A binder at this site on a bacterial SCP orthologue domain-containing protein from Actinomycetes faced a mixed chemical problem. Helices and loops placed acidic and basic side chains beside nonpolar groups and exposed backbone, so covering the surface also meant accommodating its charges. The binder was a nanobody, numbered here sequentially along its chain. All structures and effects were computed, and none was confirmed by experiment.

Target sequence: MSAGIGAPSSVLMPQRGTAAYDRSMPPRRRTDPADGRAALARWQDGADDRATRATAVRFTLEELADVAPGRSVEVRVPPDGAVQAVEGPRHTRGTPPNVVETDPQTWLALAAGELTWDEARAGGRLRASGDRADISHLLPLQAARRR

Starting nanobody sequence: QVQLQESGGGLVQAGGSLRLSCAASERLPSNFVVGWFRQGPGKEREFAAAITRSLGDTYYADSVKGRFTISRDNDKNTVYLQMNSLKPDDTAVYYCAAARKRSYTLVPPESEYDYWGQGTQVTVSS

Co-folded model of the target and the binder:
């Protein structure tokens, strides 16, 4: 289930005109959801090969972007992927960007609820910079719930 | 059902080293922790060390810090306990155990470990 995070920052605003410009841009999901769910399940069951990890990371980043659509925070998980997420003001030149950066194993542990945001920060496993970079309220992801 | 098998115990002189191994019969899920407990003669079983499956975080009892090192090889489903600078007080049966981690900041208490090995004897002579 994908739940957009709120209406745009104001009341629901109908798009003026046809909105054809935005509708010509397909969603940026690159991971087949069935493949992503399978890789995540394998990772949760103990698989740690690079391909499974990378697919699980990309899938969970895409799930984050679906749950909290927007461009106010960039979440980086090198080398496996990055997304923009969370409604809010976009970064403007001359202000610090909102960036979350962590490694693949830490990201998957956060997404799956094996590690809390505060634990990851305190342990030096994740960096969050910028006034609005704290995404702890979006973790763990529903998509990472064990069956 | 996960089965755990310890190996590597034996007799060693004080100051010596041993490496214990704990092999799991199948791959453990990412949210598991593997720990080593020990029970010396006439003593209650006590925690020695633990390592998390996914992130590799390690925990040590104060009595072994700096002398013991826990590590894992997830490809082999095996956890190791490297024991250096052994003392007669380290004489014990060493048990490998596994638990699902329910606290992000604490090692599970002994009662939460659902899987146990048979134990391996370590004897440190003076």
């Amino acid at each position: 289930m994908s739940a957009g995070i709120g209406a745009p920052s104001s009341v629901l605003m109908p798009q003026r005109g046809t909105a054809a410009y935005d509708r010509s841009m397909p969603p940026r999901r690159r991971t087949d959801p069935a493949d992503g769910r399978a890789a995540l399940a394998r990772w949760q069951d103990g698989a740690d090969d690079r391909a499974t990890r990378a697919t699980a990371v990309r899938f969970t980043l895409e799930e984050l972007a679906d749950v909290a659509p927007g461009r106010s925070v960039e979440v980086r998980v090198p080398p496996d992927g990055a997304v923009q997420a969370v409604e809010g003001p976009r970064h403007t030149r001359g202000t610090p960007p909102n960036v979350v950066e962590t490694d693949p194993q830490t990201w998957l542990a956060l997404a799956a609820g094996e590690l809390t945001w505060d634990e990851a920060r305190a342990g030096g496993r994740l960096r969050a910079s910028g006034d609005r970079a704290d995404i702890s309220h979006l973790l763990p992801l529903q998509a990472a719930r064990r069956r | 059902q996960v089965q755990l098998q310890e190996s590597g115990g034996g007799l060693v002189q004080a100051g010596g080293s041993l490496r214990l191994s704990c092999a799991a019969s199948e791959r453990l899920p990412s949210n598991f922790v593997v720990g080593w407990f020990r029970q010396g003669p006439g003593k209650e079983r006590e925690f020695a060390a633990a390592i998390t499956r996914s992130l590799g975080d390690t925990y040590y009892a104060d009595s072994v810090k700096g002398r013991f090192t826990i590590s894992r090889d997830n490809d082999k489903n095996t956890v190791y306990l490297q024991m250096n600078s052994l003392k007669p007080d380290d004489t014990a049966v060493y048990y490998c155990a596994a638990a699902r981690k329910r606290s992000y900041t604490l090692v599970p208490p002994e009662s939460e470990y659902d899987y146990w090995g048979q134990g391996t004897q370590v004897t440190v002579s003076s």

## Variant 1: D57→I/T105→S

Binder D57, in CDR2, formed a salt bridge with target R125, while T105 in CDR3 grazed target E119. The variant was predicted to bind better and became the parent sequence. I57 packed against R125, and S105 gained packing and a backbone hydrogen bond with E119. Arginine's long side chain can accept a nonpolar neighbour, but either replacement could have supplied the gain.

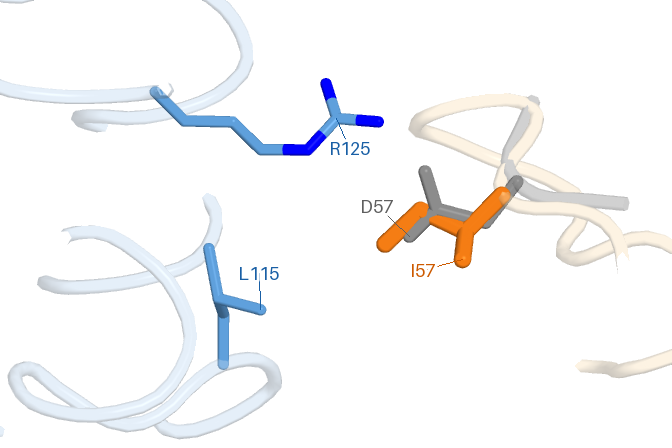
D57→I beside target L115 and R125, with the old side chain gray, the new one orange and target residues blue. Dashes in these pictures mark polar contacts in a single prediction; the text follows the consensus of the predictions, so the two can differ.

## Variant 2: R53→Y/I57→L/Y104→F

In CDR2, R53 lay against target G46 and hydrogen-bonded to its backbone, and I57 contacted R125. Y104 in CDR3 covered target residues G113 to T116. Computed binding went down sharply, and the parent sequence was kept. No reliable pose emerged. Tyrosine may have been unable to reproduce arginine's backbone bond, although the other replacements could also have contributed.

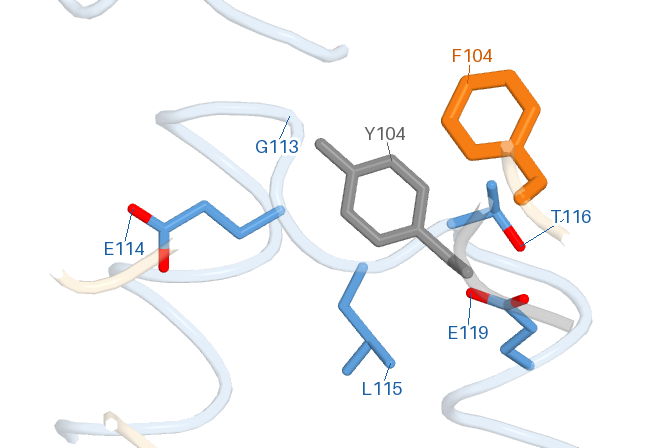
Y104→F, laid onto the parent's pose, near target G113, E114, L115, T116 and E119.

## Variant 3: T52→S/S54→A/K101→L

Binder T52 (CDR2) and K101 (CDR3) had no persistent target contacts, and S54 (CDR2) only brushed target W43 and E114. The result was a predicted gain, and all three replacements were carried forward. A54 lightly touched W43 and Q105, while S52 and L101 stayed uninvolved. Binder R27 gained packing on target A47 but lost its salt bridge with D48, and binder N31 lost contact with R146. These shifts did not clearly explain the gain.

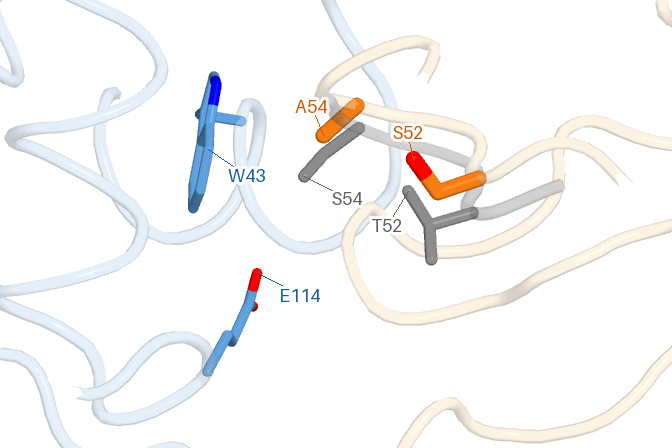
S54→A and T52→S with target W43 and E114.

## Variant 4: R53→Q/L55→W

Binder R53 bonded to the target's G46 backbone, and L55 in CDR2 nestled among target Q105, L115 and R125. The pair was predicted to be very harmful and was dropped. The complex could not be placed with confidence. Glutamine has less reach than arginine, and tryptophan may have crowded the space that leucine occupied.

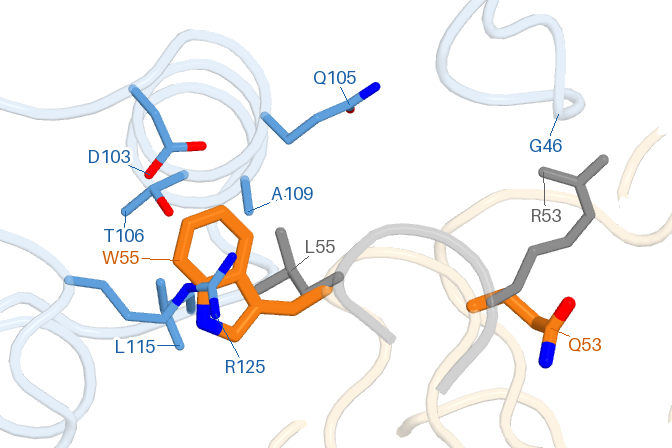
L55→W and R53→Q, laid onto the parent's pose, with target residues including G46, Q105, L115 and R125.

## Variant 5: N31→D/A54→S

N31 in CDR1 rested on target E114, and A54 skimmed W43 and Q105. This variant was predicted to bind worse and was not retained. D31 formed a salt bridge with target R146 but sat close to the like-charged E114. S54 hydrogen-bonded to Q105, while binder S30 lost a hydrogen bond to the target's Q44 backbone. Repulsion and the lost bond plausibly outweighed the new polar contacts.

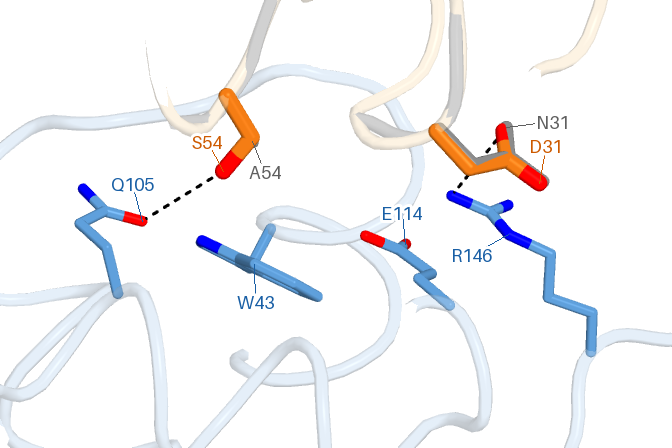
N31→D and A54→S with target W43, Q105, E114 and R146.

## Variant 6: N31→D/S105→E

Binder N31 contacted target E114, and S105 by now barely reached E119. A large predicted loss followed, leaving the parent sequence unchanged. The pose was uncertain, but both replacements put a carboxylate near a target glutamate, which suggested charge repulsion.

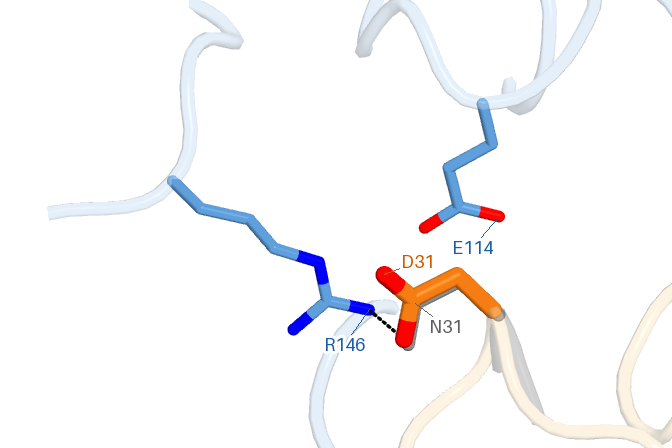
N31→D beside target E114 and R146.

## Variant 7: L28→D/L55→Y/S105→I

L28 in CDR1 grazed target D45 and G46, L55 packed against Q105, L115 and R125, and S105 brushed E119. Computed binding fell steeply, and the variant was discarded. No dependable arrangement was found. An acid near D45, a ring at position 55 and a branched side chain near E119 were all possible causes.

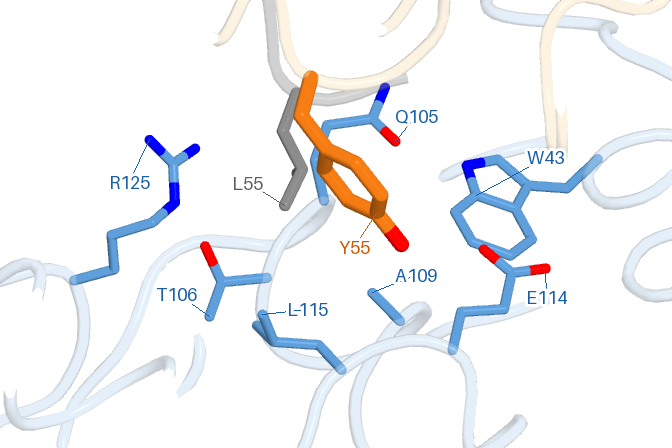
L55→Y, laid onto the parent's pose, among target residues including Q105, A109, L115 and R125.

## Variant 8: N31→D/S52→T/P109→D

Binder N31 lay on target E114, whereas S52 and the CDR3 residue P109 made no lasting target contact. The combination was predicted to bind much worse and was set aside. Its pose was unresolved. Aspartate beside E114 was again suspect, and removing a proline may also have loosened CDR3.

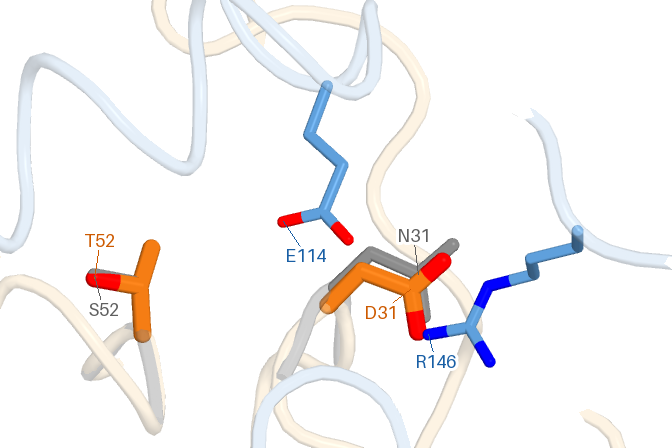
N31→D and S52→T, laid onto the parent's pose, with target E114 and R146.

## Variant 9: L28→M/Y104→R

Binder L28 lightly touched target D45 and G46. Y104 packed on E114 and L115 and made a backbone hydrogen bond with E119. The predicted loss was large, so the parent sequence stood. No trustworthy pose was obtained. Despite the nearby glutamates, arginine may have been a poor substitute for the ring's packing, though M28 was not tested separately.

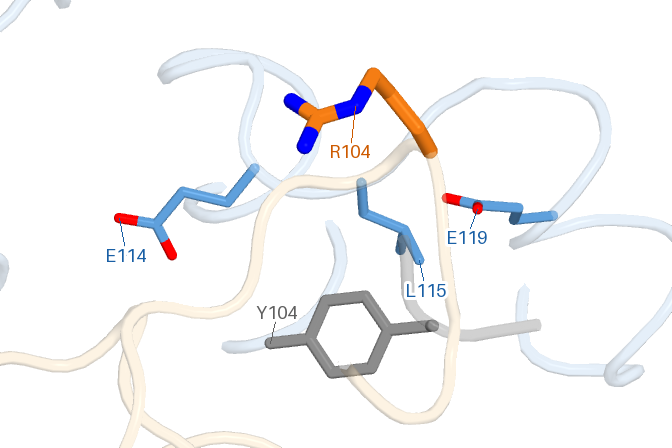
Y104→R, laid onto the parent's pose, near target E114, L115 and E119.

## Variant 10: N31→E/R53→K

Binder N31 adjoined target E114, and R53 engaged the G46 backbone. Together the replacements were predicted to be strongly harmful, and neither was kept. The binding geometry was uncertain. Glutamate probably repelled E114, while lysine preserved arginine's charge without its flat group of hydrogen-bond donors.

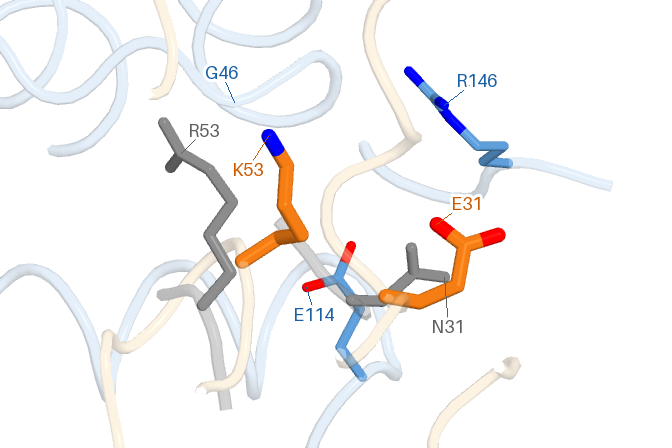
N31→E and R53→K with target G46, E114 and R146.

## Variant 11: V107→Y/P108→Y/D114→A

None of these binder CDR3 residues was in steady contact with the target. Computed binding dropped markedly, and the variant was abandoned. The new side chains also stayed clear of the target, and binder R27 regained its salt bridge with D48. The contacts did not account for the loss, which may have reflected an altered loop shape.

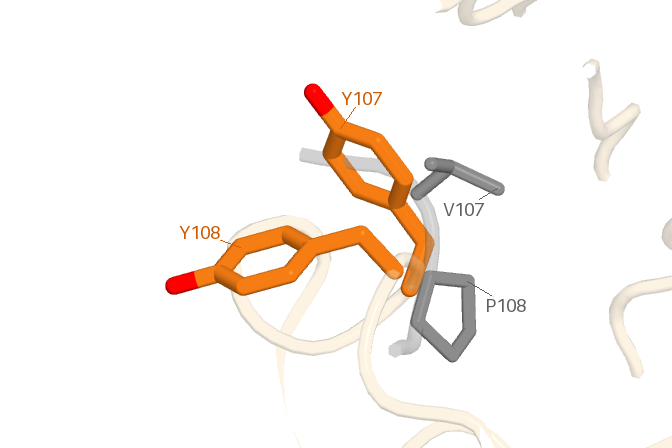
V107→Y and P108→Y, with no target residue close enough to be drawn.

## Variant 12: P29→R/Y104→K

P29 in CDR1 skimmed target Q44, D45, G46 and R146, while Y104 engaged E114, L115 and E119. The variant was predicted to bind far worse and went no further. It lacked a credible pose. As in variant 9, a flexible cation had displaced the ring, and the loss of proline may also have unsettled CDR1.

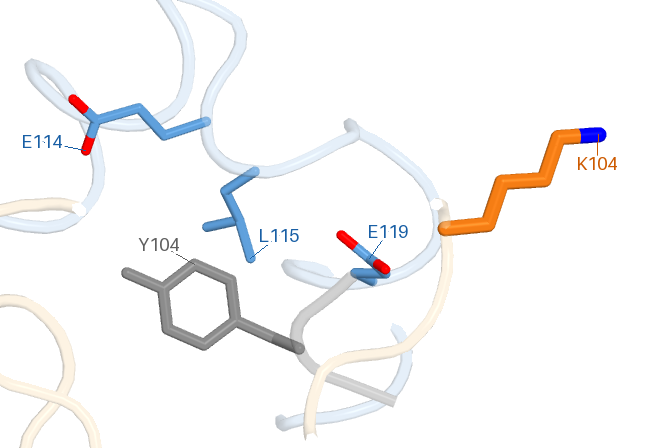
Y104→K, laid onto the parent's pose, near target E114, L115 and E119.

## Variant 13: R53→K/L55→F

Binder R53 bonded to target G46, and L55 sat against Q105, L115 and R125. The outcome was a large predicted loss, and the parent sequence remained. With no settled pose, the cause was uncertain, but lysine's different bonding geometry and an aromatic ring's bulk were consistent with earlier results.

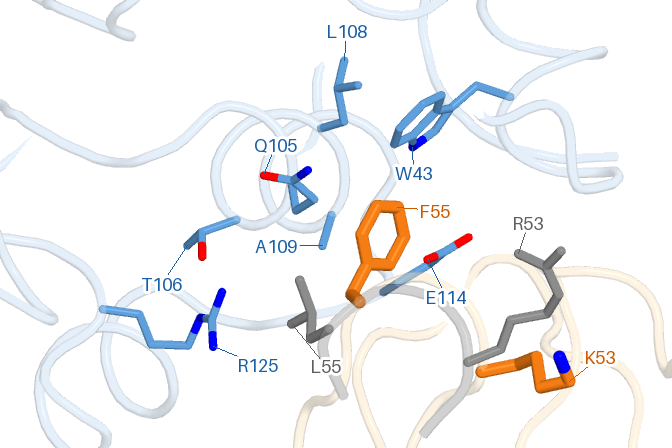
L55→F and R53→K with target residues including Q105, A109 and R125.

## Variant 14: A54→D/L55→I

Binder A54 grazed target W43 and Q105, next to the patch covered by L55. Computed binding went far down, and both replacements were dropped. No convincing pose formed. Isoleucine matches leucine in size but branches nearer the backbone, so shape may have mattered, as may the new charge beside W43.

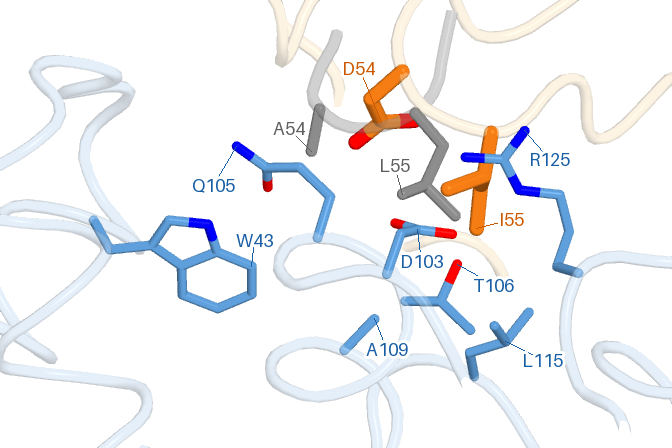
L55→I and A54→D with target residues including W43, D103, Q105, L115 and R125.

## Variant 15: P29→G/I57→A/S105→G

Binder P29 brushed target Q44 to G46 and R146, I57 packed on R125, and S105 barely met E119. The set was predicted to be very harmful and was not adopted. The pose was again unreliable. The glycines may have made the loops too flexible, and alanine offered R125 less surface.

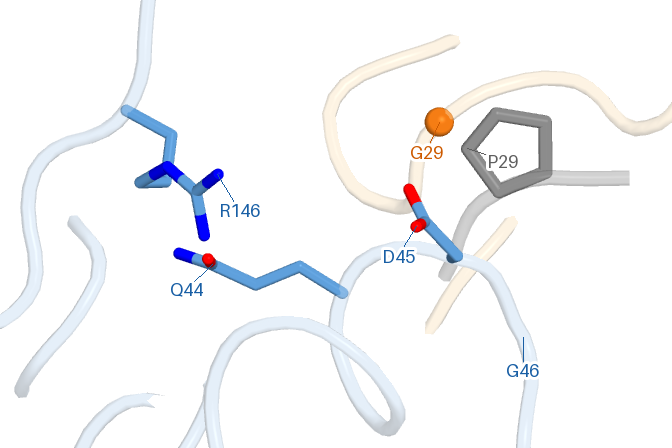
P29→G near target Q44, D45, G46 and R146.

## Variant 16: V34→T/L106→S

Neither V34 in CDR1 nor L106 in CDR3 contacted the target persistently. The variant was predicted to bind much better and became the parent sequence. T34 and S106 likewise made no steady contact, but binder R27 gained a hydrogen bond to the target's D45 backbone. The more polar residues may have helped position the loops, although the contacts alone hardly explained so large a gain.

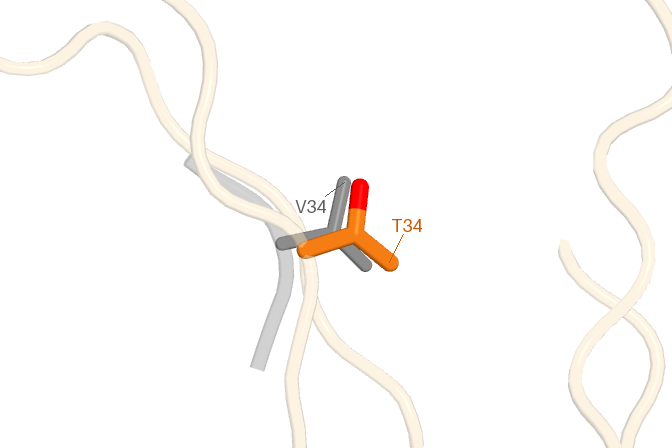
V34→T, with no target residue close enough to be drawn.

## The resulting design and the site's preferences

Variant 16 was the best overall, with a confidently modelled interface and much better predicted binding than the start. It carried V34→T/T52→S/S54→A/D57→I/K101→L/T105→S/L106→S.

Final sequence: QVQLQESGGGLVQAGGSLRLSCAASERLPSNFVTGWFRQGPGKEREFAAAISRALGITYYADSVKGRFTISRDNDKNTVYLQMNSLKPDDTAVYYCAAARLRSYSSVPPESEYDYWGQGTQVTVSS

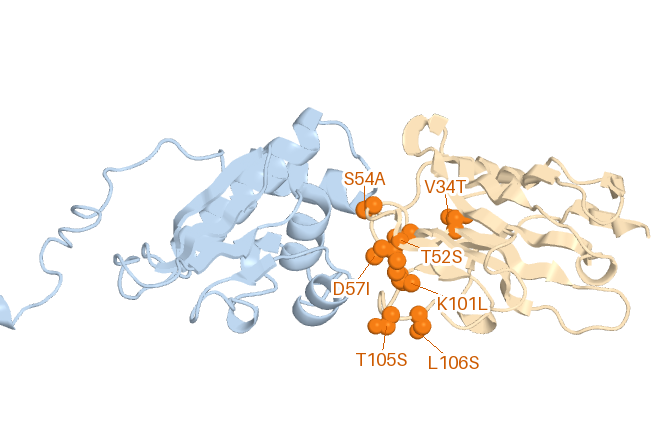
The final complex, with the target pale blue, the binder pale orange and side chains differing from the start as orange spheres.

The predictions favored hydrogen bonds to the target's Q44 to G46 backbone, supplied by binder R27, S30 and R53. S30 also bonded to target E114, binder S103 to E119 and framework N74 to D48. Packing came from binder L55 against Q105, A109 and L115, from I57 against R125, and from Y104 against E114 and L115.

Because replacements were always combined, preferences at single positions remained inferences. The predictions favored arginine at binder position 53, leucine at 55, tyrosine at 104, a neutral residue at 31 and small side chains at 54 and 105. Gains also accompanied isoleucine at 57 and small polar residues at 34 and 106. The predictions argued against acids facing target E114 or E119, aromatic rings at binder position 55, cations at 104, and removing the loop prolines.